The target was a transglycosylase SLT domain-containing protein from Rhodococcus: MGDHADLAAGQIPPEFEKWLPLSAAQCRELCPAILAAQLKQESGFTVGLTSPSGAQGYAQFLPGTWASYGYPVDEAGQVTGPAGAGDPNDVGDAVMAQGRYNCAVADTLRPGIESGAISGDPVALMLAGYNAGPGAVQQFGGTPPYAETQNYVTTITGTAAAYDLAR

The starting design was a 64-residue minibinder: MEKISKEEAIKILKKLVKKSRRYKSAFEYFLKAVEESDDDEELQKIWEDFYNIFGGDPDNILKQ

Here is the predicted structure of the unmutated complex.
Amino acid sequence: MGDHADLAAGQIPPEFEKWLPLSAAQCRELCPAILAAQLKQESGFTVGLTSPSGAQGYAQFLPGTWASYGYPVDEAGQVTGPAGAGDPNDVGDAVMAQGRYNCAVADTLRPGIESGAISGDPVALMLAGYNAGPGAVQQFGGTPPYAETQNYVTTITGTAAAYDLAR
Amino acid sequence: MEKISKEEAIKILKKLVKKSRRYKSAFEYFLKAVEESDDDEELQKIWEDFYNIFGGDPDNILKQ
Repeated sequence: MGDHADLAAGQIPPEFEKWLPLSAAQCRELCPAILAAQLKQESGFTVGLTSPSGAQGYAQFLPGTWASYGYPVDEAGQVTGPAGAGDPNDVGDAVMAQGRYNCAVADTLRPGIESGAISGDPVALMLAGYNAGPGAVQQFGGTPPYAETQNYVTTITGTAAAYDLAR
Repeated sequence: MEKISKEEAIKILKKLVKKSRRYKSAFEYFLKAVEESDDDEELQKIWEDFYNIFGGDPDNILKQ
């Protein structure tokens, strides 16, 4: 998976296209294809979703997580208000928050990955932490053995590979 | 962390599996691991892992 967008035109709704590279720039573990695949898995790019667990919007944030990472952003992706004031059903707010939370998870896991306490690919581990919480990744020393989390990571990395049409 | 009986762990985990919105897959993993544990030492280690990830209070967990 490259560090840059290799998404073919028409594979995702056009309103998401500008936000993926902006959000992916927030840390080195992200790329546009991974973010797109994650959004497909979370919401299918569908506006207004609330899961049975209470997760909301395009990136399926729990309200407590949104309170910490859900900033309103302008057209350039710059924060314009306090955390939690963003709209999880606004594409810009959601995709920038998606990247922000993924990067916070990656930062949390990085010391354990570097020391060897956590085994696995850093991108896969970041996705596992997004789904199961970084604490579970730390406790198991890798992707937790939960069926949902295993499937989440496998589906997203597989979908992201399919989005990379520059190959 | 307090020791747990197998019967008490199963009761707690079945409640969490039934009621959880976010963590159902995790609780299913721990329920199966507890049910399949061979002795008390293995049970207590499984329960310790659960406690380290989620804390001890089922009501607080269900609010997450």

The site combined a helical surface of the target, including A136, Q139, F140, A147 and E148, with loop residues such as P52, S53, L62, P145 and Y146. From a binder loop, R21 and R22 reached target P52 and L62. Binder helix 2 presented S25, A26, Y29 and F30 around target F140 and Y146, while helix 3 brought D49, N52 and I53 against target Q139.

All the structures and outcomes I'll describe came from prediction, and none from experiment. Mutations always refer to the binder, and each variant was compared with the baseline, the best design up to that point.

We begin in helix 2, with S25L, A26V and F30Y. This variant ranked far lower and could not be placed confidently on the target, so the starting design remained the baseline. S25 had hydrogen-bonded to the backbone of target A147 and E148, which a leucine side chain cannot do. A26 and F30 had both rested against target Y146, where extra bulk may have been unwelcome.

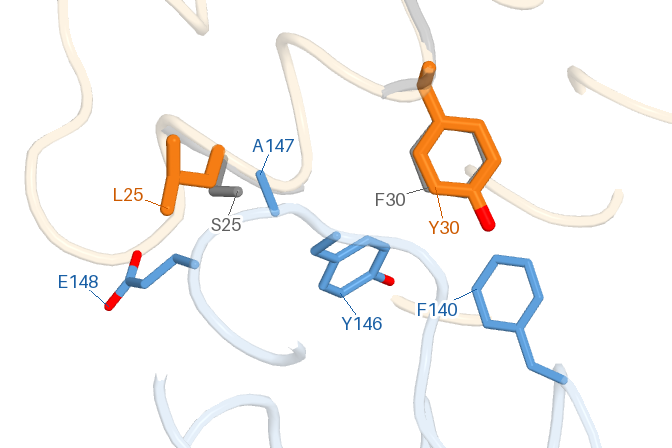
S25L and F30Y are overlaid on the baseline pose near target F140, Y146, A147 and E148, with old side chains gray, new ones orange and target residues blue. Throughout, dashed lines are the polar contacts of just the one model drawn; only those that persist from model to model count as bonds in the text.

Next came S25K and A26R, with F54W in helix 3. Together they were predicted to destabilize the complex severely, leaving no reliable pose. Two long, positively charged side chains replaced small ones lying against target E148 and Y146, so crowding was a plausible cause. F54 had only grazed Y146.

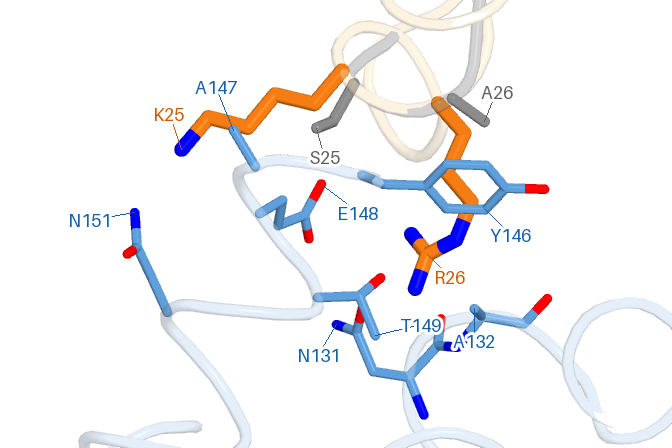
A26R and S25K are overlaid on the baseline pose near target Y146, A147 and E148.

The combination of R21K, A26L and I53L came out far behind in the prediction, again without a dependable placement. Lysine kept the loop's charge, but leucine greatly enlarged position 26. I53 had fitted against target A136, Q139 and F140, and leucine, although equal in size, branches differently and may have suited that surface less well.

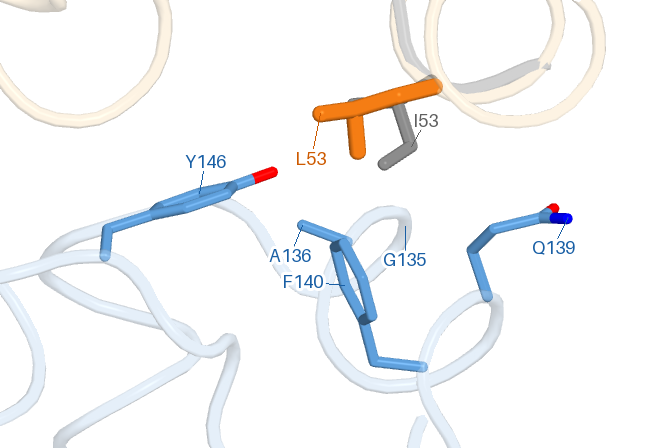
I53L is overlaid on the baseline pose near target A136, Q139 and F140.

With R21I, A26L and F54L, predicted binding weakened sharply and the pose became uncertain. The arginine beside target P52 lost its charge, and the ring at the edge of target Y146 was removed. The recurrence of A26L hinted that there was little room against Y146.

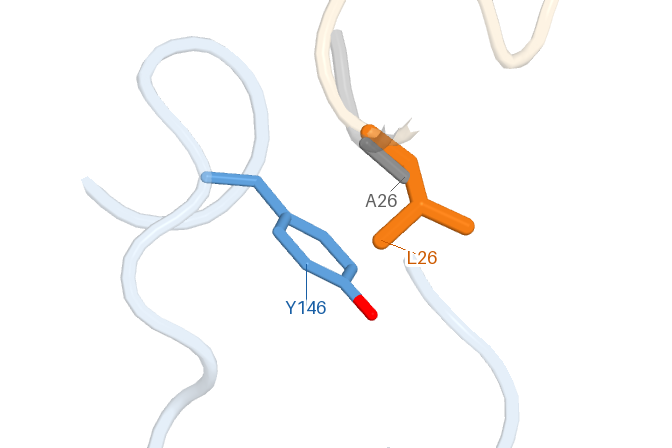
A26L is overlaid on the baseline pose beside target Y146.

What about R22K, A26S and D49E? This variant ranked much lower, with no trustworthy pose. Each change was chemically modest. Still, lysine lacks the flat guanidinium group of R22, which had lain by target L62. Serine put a hydroxyl against target Y146, and glutamate lengthened a side chain that had hydrogen-bonded to target Q139.

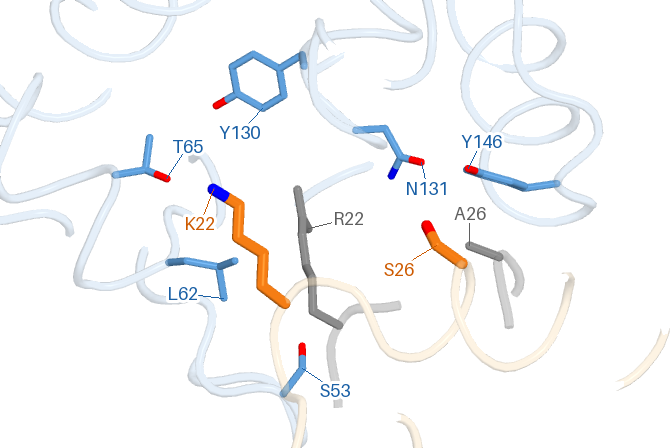
R22K and A26S are shown with target S53, L62, N131 and Y146.

R22L, Y29E and F30M were predicted to diminish binding greatly, and no clear binding mode emerged. Y29 had covered target F140, P145 and Y146, with F30 alongside on the two aromatics. Replacing those rings with a carboxylate and a flexible methionine probably undermined the hydrophobic packing, while the loop also lost its long R22.

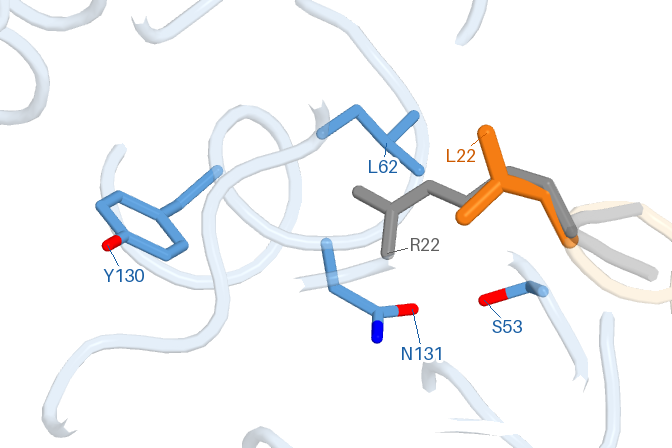
R22L is overlaid on the baseline pose near target S53, L62, Y130 and N131.

Another variant carried R21K, S25L and A26S, and it fell far behind in the prediction, its placement unresolved. The serine hydroxyl that had engaged the target backbone was gone. A new serine one position along would face target Y146 and was unlikely to substitute for it.

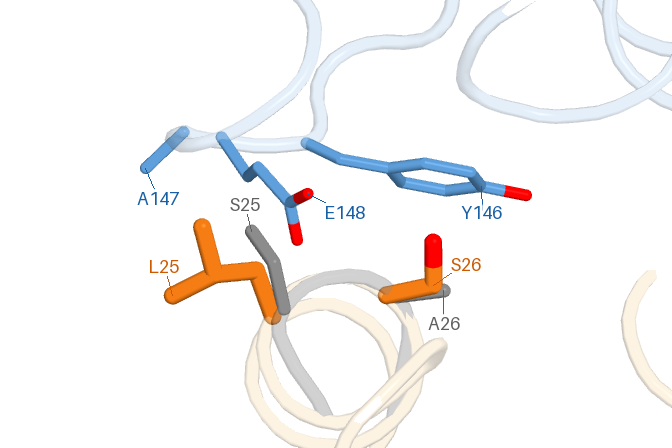
S25L and A26S are overlaid on the baseline pose near target Y146, A147 and E148.

Then R21Y in the loop was combined with Y29W and F30V in helix 2. The result ranked far lower and gave no convincing pose. Position 29 stayed aromatic, but valine removed the neighboring ring from target F140 and Y146, and tyrosine replaced the charged side chain near target P52. Their effects could not be separated.

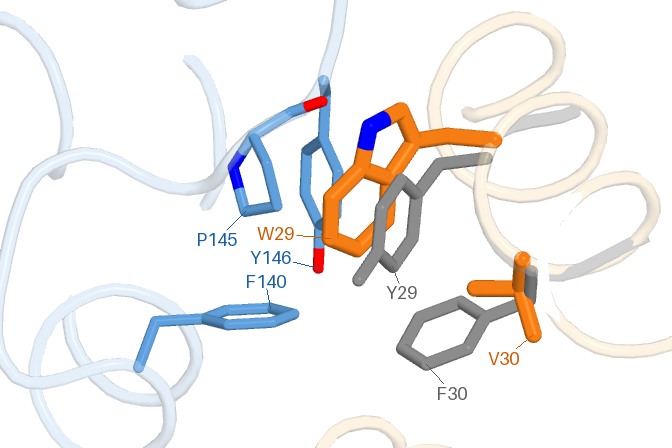
Y29W and F30V are overlaid on the baseline pose near target F140, P145 and Y146.

For R21Q, S25A and F30Y, the prediction was a strongly destabilized complex of uncertain geometry. Alanine could hardly crowd the site, so any harm at position 25 more likely came from losing the hydroxyl. Tyrosine added a polar group near target F140 and Y146, and glutamine neutralized position 21.

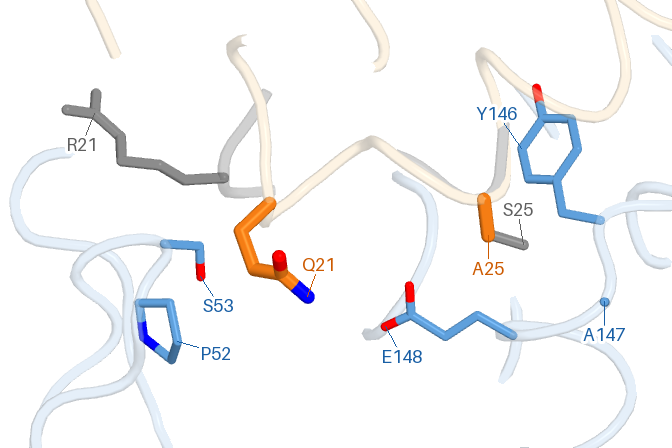
S25A and R21Q are overlaid on the baseline pose near target P52, S53, A147 and E148.

The next variant combined S20G, Y29W and D49I. It was predicted to strengthen binding greatly and became the baseline, carrying all three mutations forward. W29 covered the same target residues as the tyrosine, F140, P145 and Y146, but offered a broader ring. I49 traded the aspartate's hydrogen bond to target Q139 for hydrophobic contact with F140, and binder N52 now hydrogen-bonded to Q139.

In the loop, neither serine nor glycine at position 20 held a steady contact, but the backbone of binder R22 gained a hydrogen bond to target S53. Glycine's flexibility may have allowed that. No single mutation could take the credit, and Y29W had already appeared in a variant that ranked far lower.

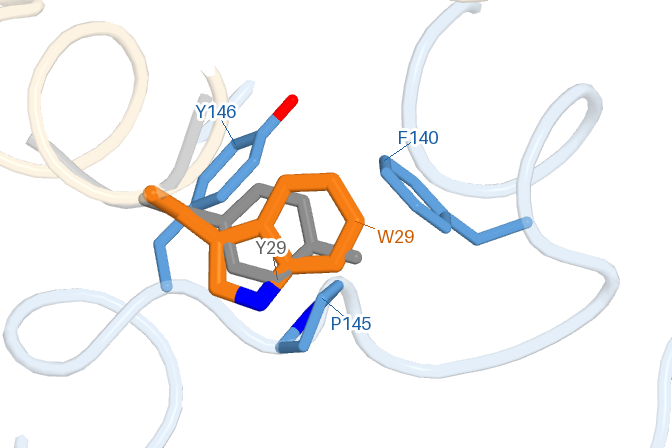
Y29W is shown against target F140, P145 and Y146.

On this new baseline, R21G, W29Y and N52K were predicted to weaken binding substantially and were dropped. R21 had been resting on target S53, which glycine scarcely reached. Tyrosine kept the tryptophan's partners with a smaller ring. K52 still lay against target Q139 but lost the asparagine's hydrogen bond. Any of these losses could have contributed.

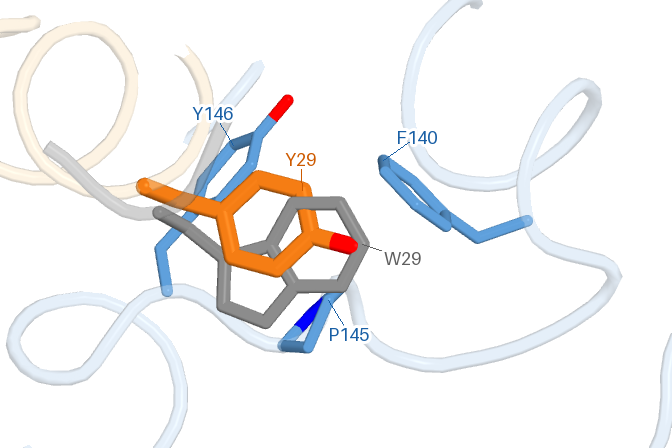
W29Y is shown against target F140, P145 and Y146.

Now consider K19E in helix 1, R21K in the loop and N60E in helix 4. This variant came out ahead in the prediction, and all three mutations entered the baseline. K21 kept the contact with target S53 and added a hydrogen bond to it through its own backbone. Positions 19 and 60 had no steady target contact before or after, so contacts could not explain any role of the added negative charge. R21K had also appeared in variants that ranked far lower, although both of those altered A26.

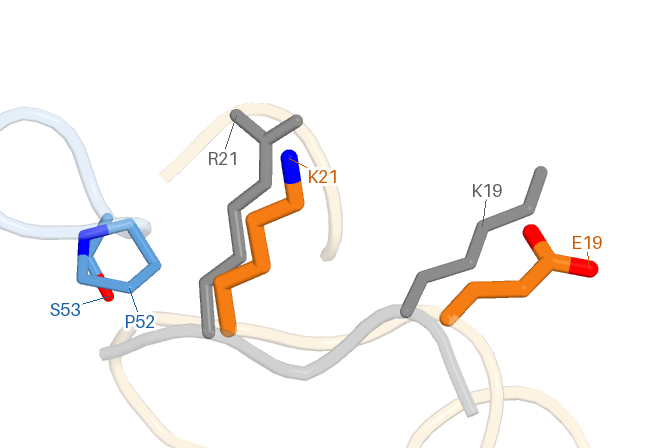
R21K and K19E are shown with target P52 and S53.

From there, S25H, F30L and I53V ranked far lower, with no secure placement, and the baseline stood. Histidine can hydrogen-bond, but its ring probably could not reproduce serine's close approach to the target backbone. The other two mutations trimmed side chains that had met target F140.

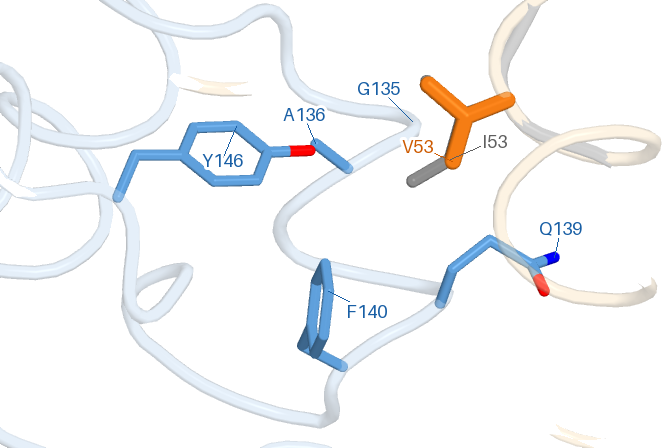
I53V is overlaid on the baseline pose near target A136, Q139 and F140.

S25K, A26Y and W29F, all in helix 2, were predicted to diminish binding sharply and yielded no credible pose. This variant enlarged the small residues beside target E148 and Y146 while shrinking the ring over target P145, plausibly spoiling the fit along that helix face.

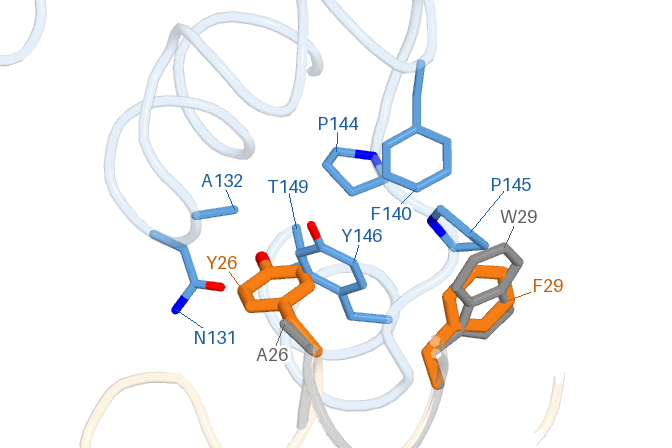
W29F and A26Y are overlaid on the baseline pose near target F140, P145 and Y146.

With A26E, F30V and F54Y, the design came out far behind in the prediction, its position on the target in doubt. All three original residues had bordered target Y146, though F54 only lightly. A charge in place of alanine and the loss of the F30 ring both seemed ill suited to that aromatic surface.

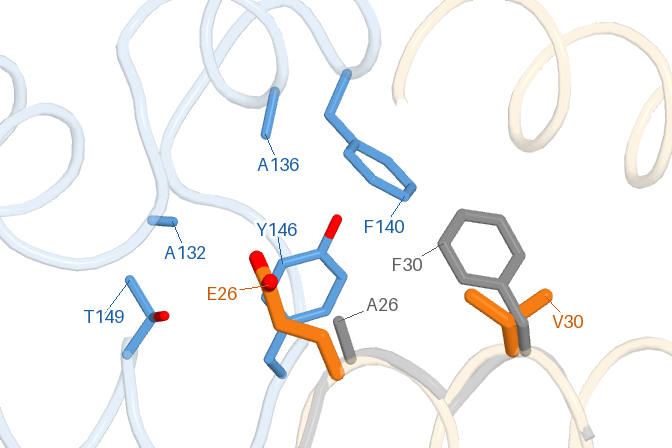
A26E and F30V are overlaid on the baseline pose near target F140 and Y146.

R22Y, F30H and F54Y were predicted to destabilize the complex markedly, and the pose was unreliable. In the baseline, R22 lay against target S53 and L62 and hydrogen-bonded to the backbone of target N131, an arrangement tyrosine was unlikely to match. Histidine kept a ring at position 30, but a smaller, more polar one.

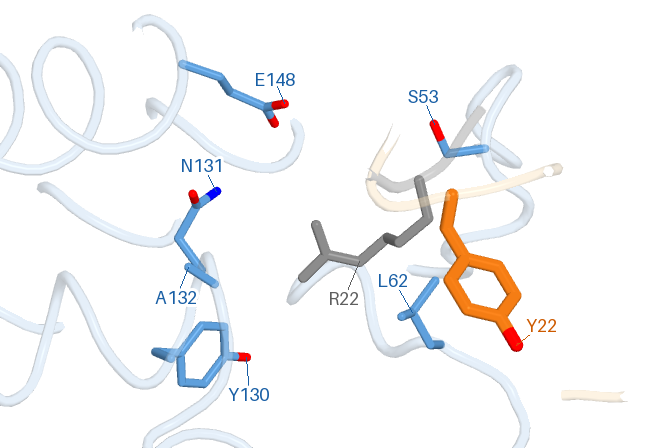
R22Y is shown with target S53, L62 and N131.

The best design overall therefore carried K19E, S20G, R21K, Y29W, D49I and N60E. It ranked far higher than the start and had a confidently predicted interface.

Its sequence was: MEKISKEEAIKILKKLVKEGKRYKSAFEWFLKAVEESDDDEELQKIWEIFYNIFGGDPDEILKQ

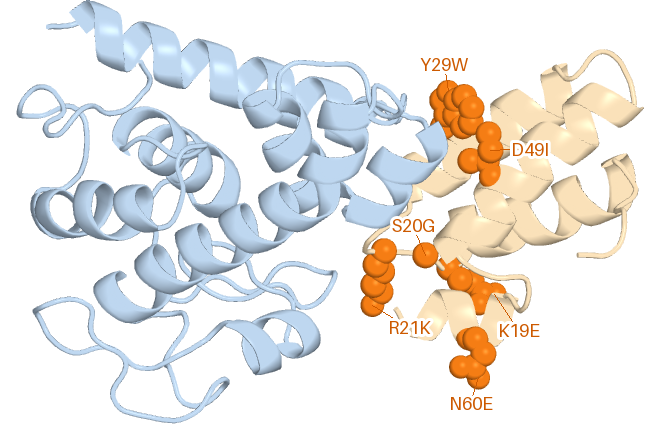
The final complex is shown with the target pale blue, the binder pale orange and side chains that differ from the start as orange spheres.

So what did this target want? Because mutations always came in groups, these preferences are inferences. The predictions favored hydrophobic cover for target F140, P145 and Y146, supplied by aromatic W29 and F30 in the binder, with isoleucines at 49 and 53 against F140. Beside them, they favored small residues: alanine at 26 against target Y146, and serine at 25 to hydrogen-bond to the backbone of target A147 and E148. Polar contacts framed that patch, with binder N52 engaging target Q139, the backbone of binder K21 and R22 holding target S53, and the R22 side chain reaching target L62 and N131.

The predictions argued against bulk at 25 or 26, losing the hydroxyl at 25, adding polarity at 26 or 30, and shrinking the rings at 29 and 30. Every variant that replaced R22, S25, A26, F30, I53 or the peripheral F54 ranked far lower, even when the substitution looked conservative.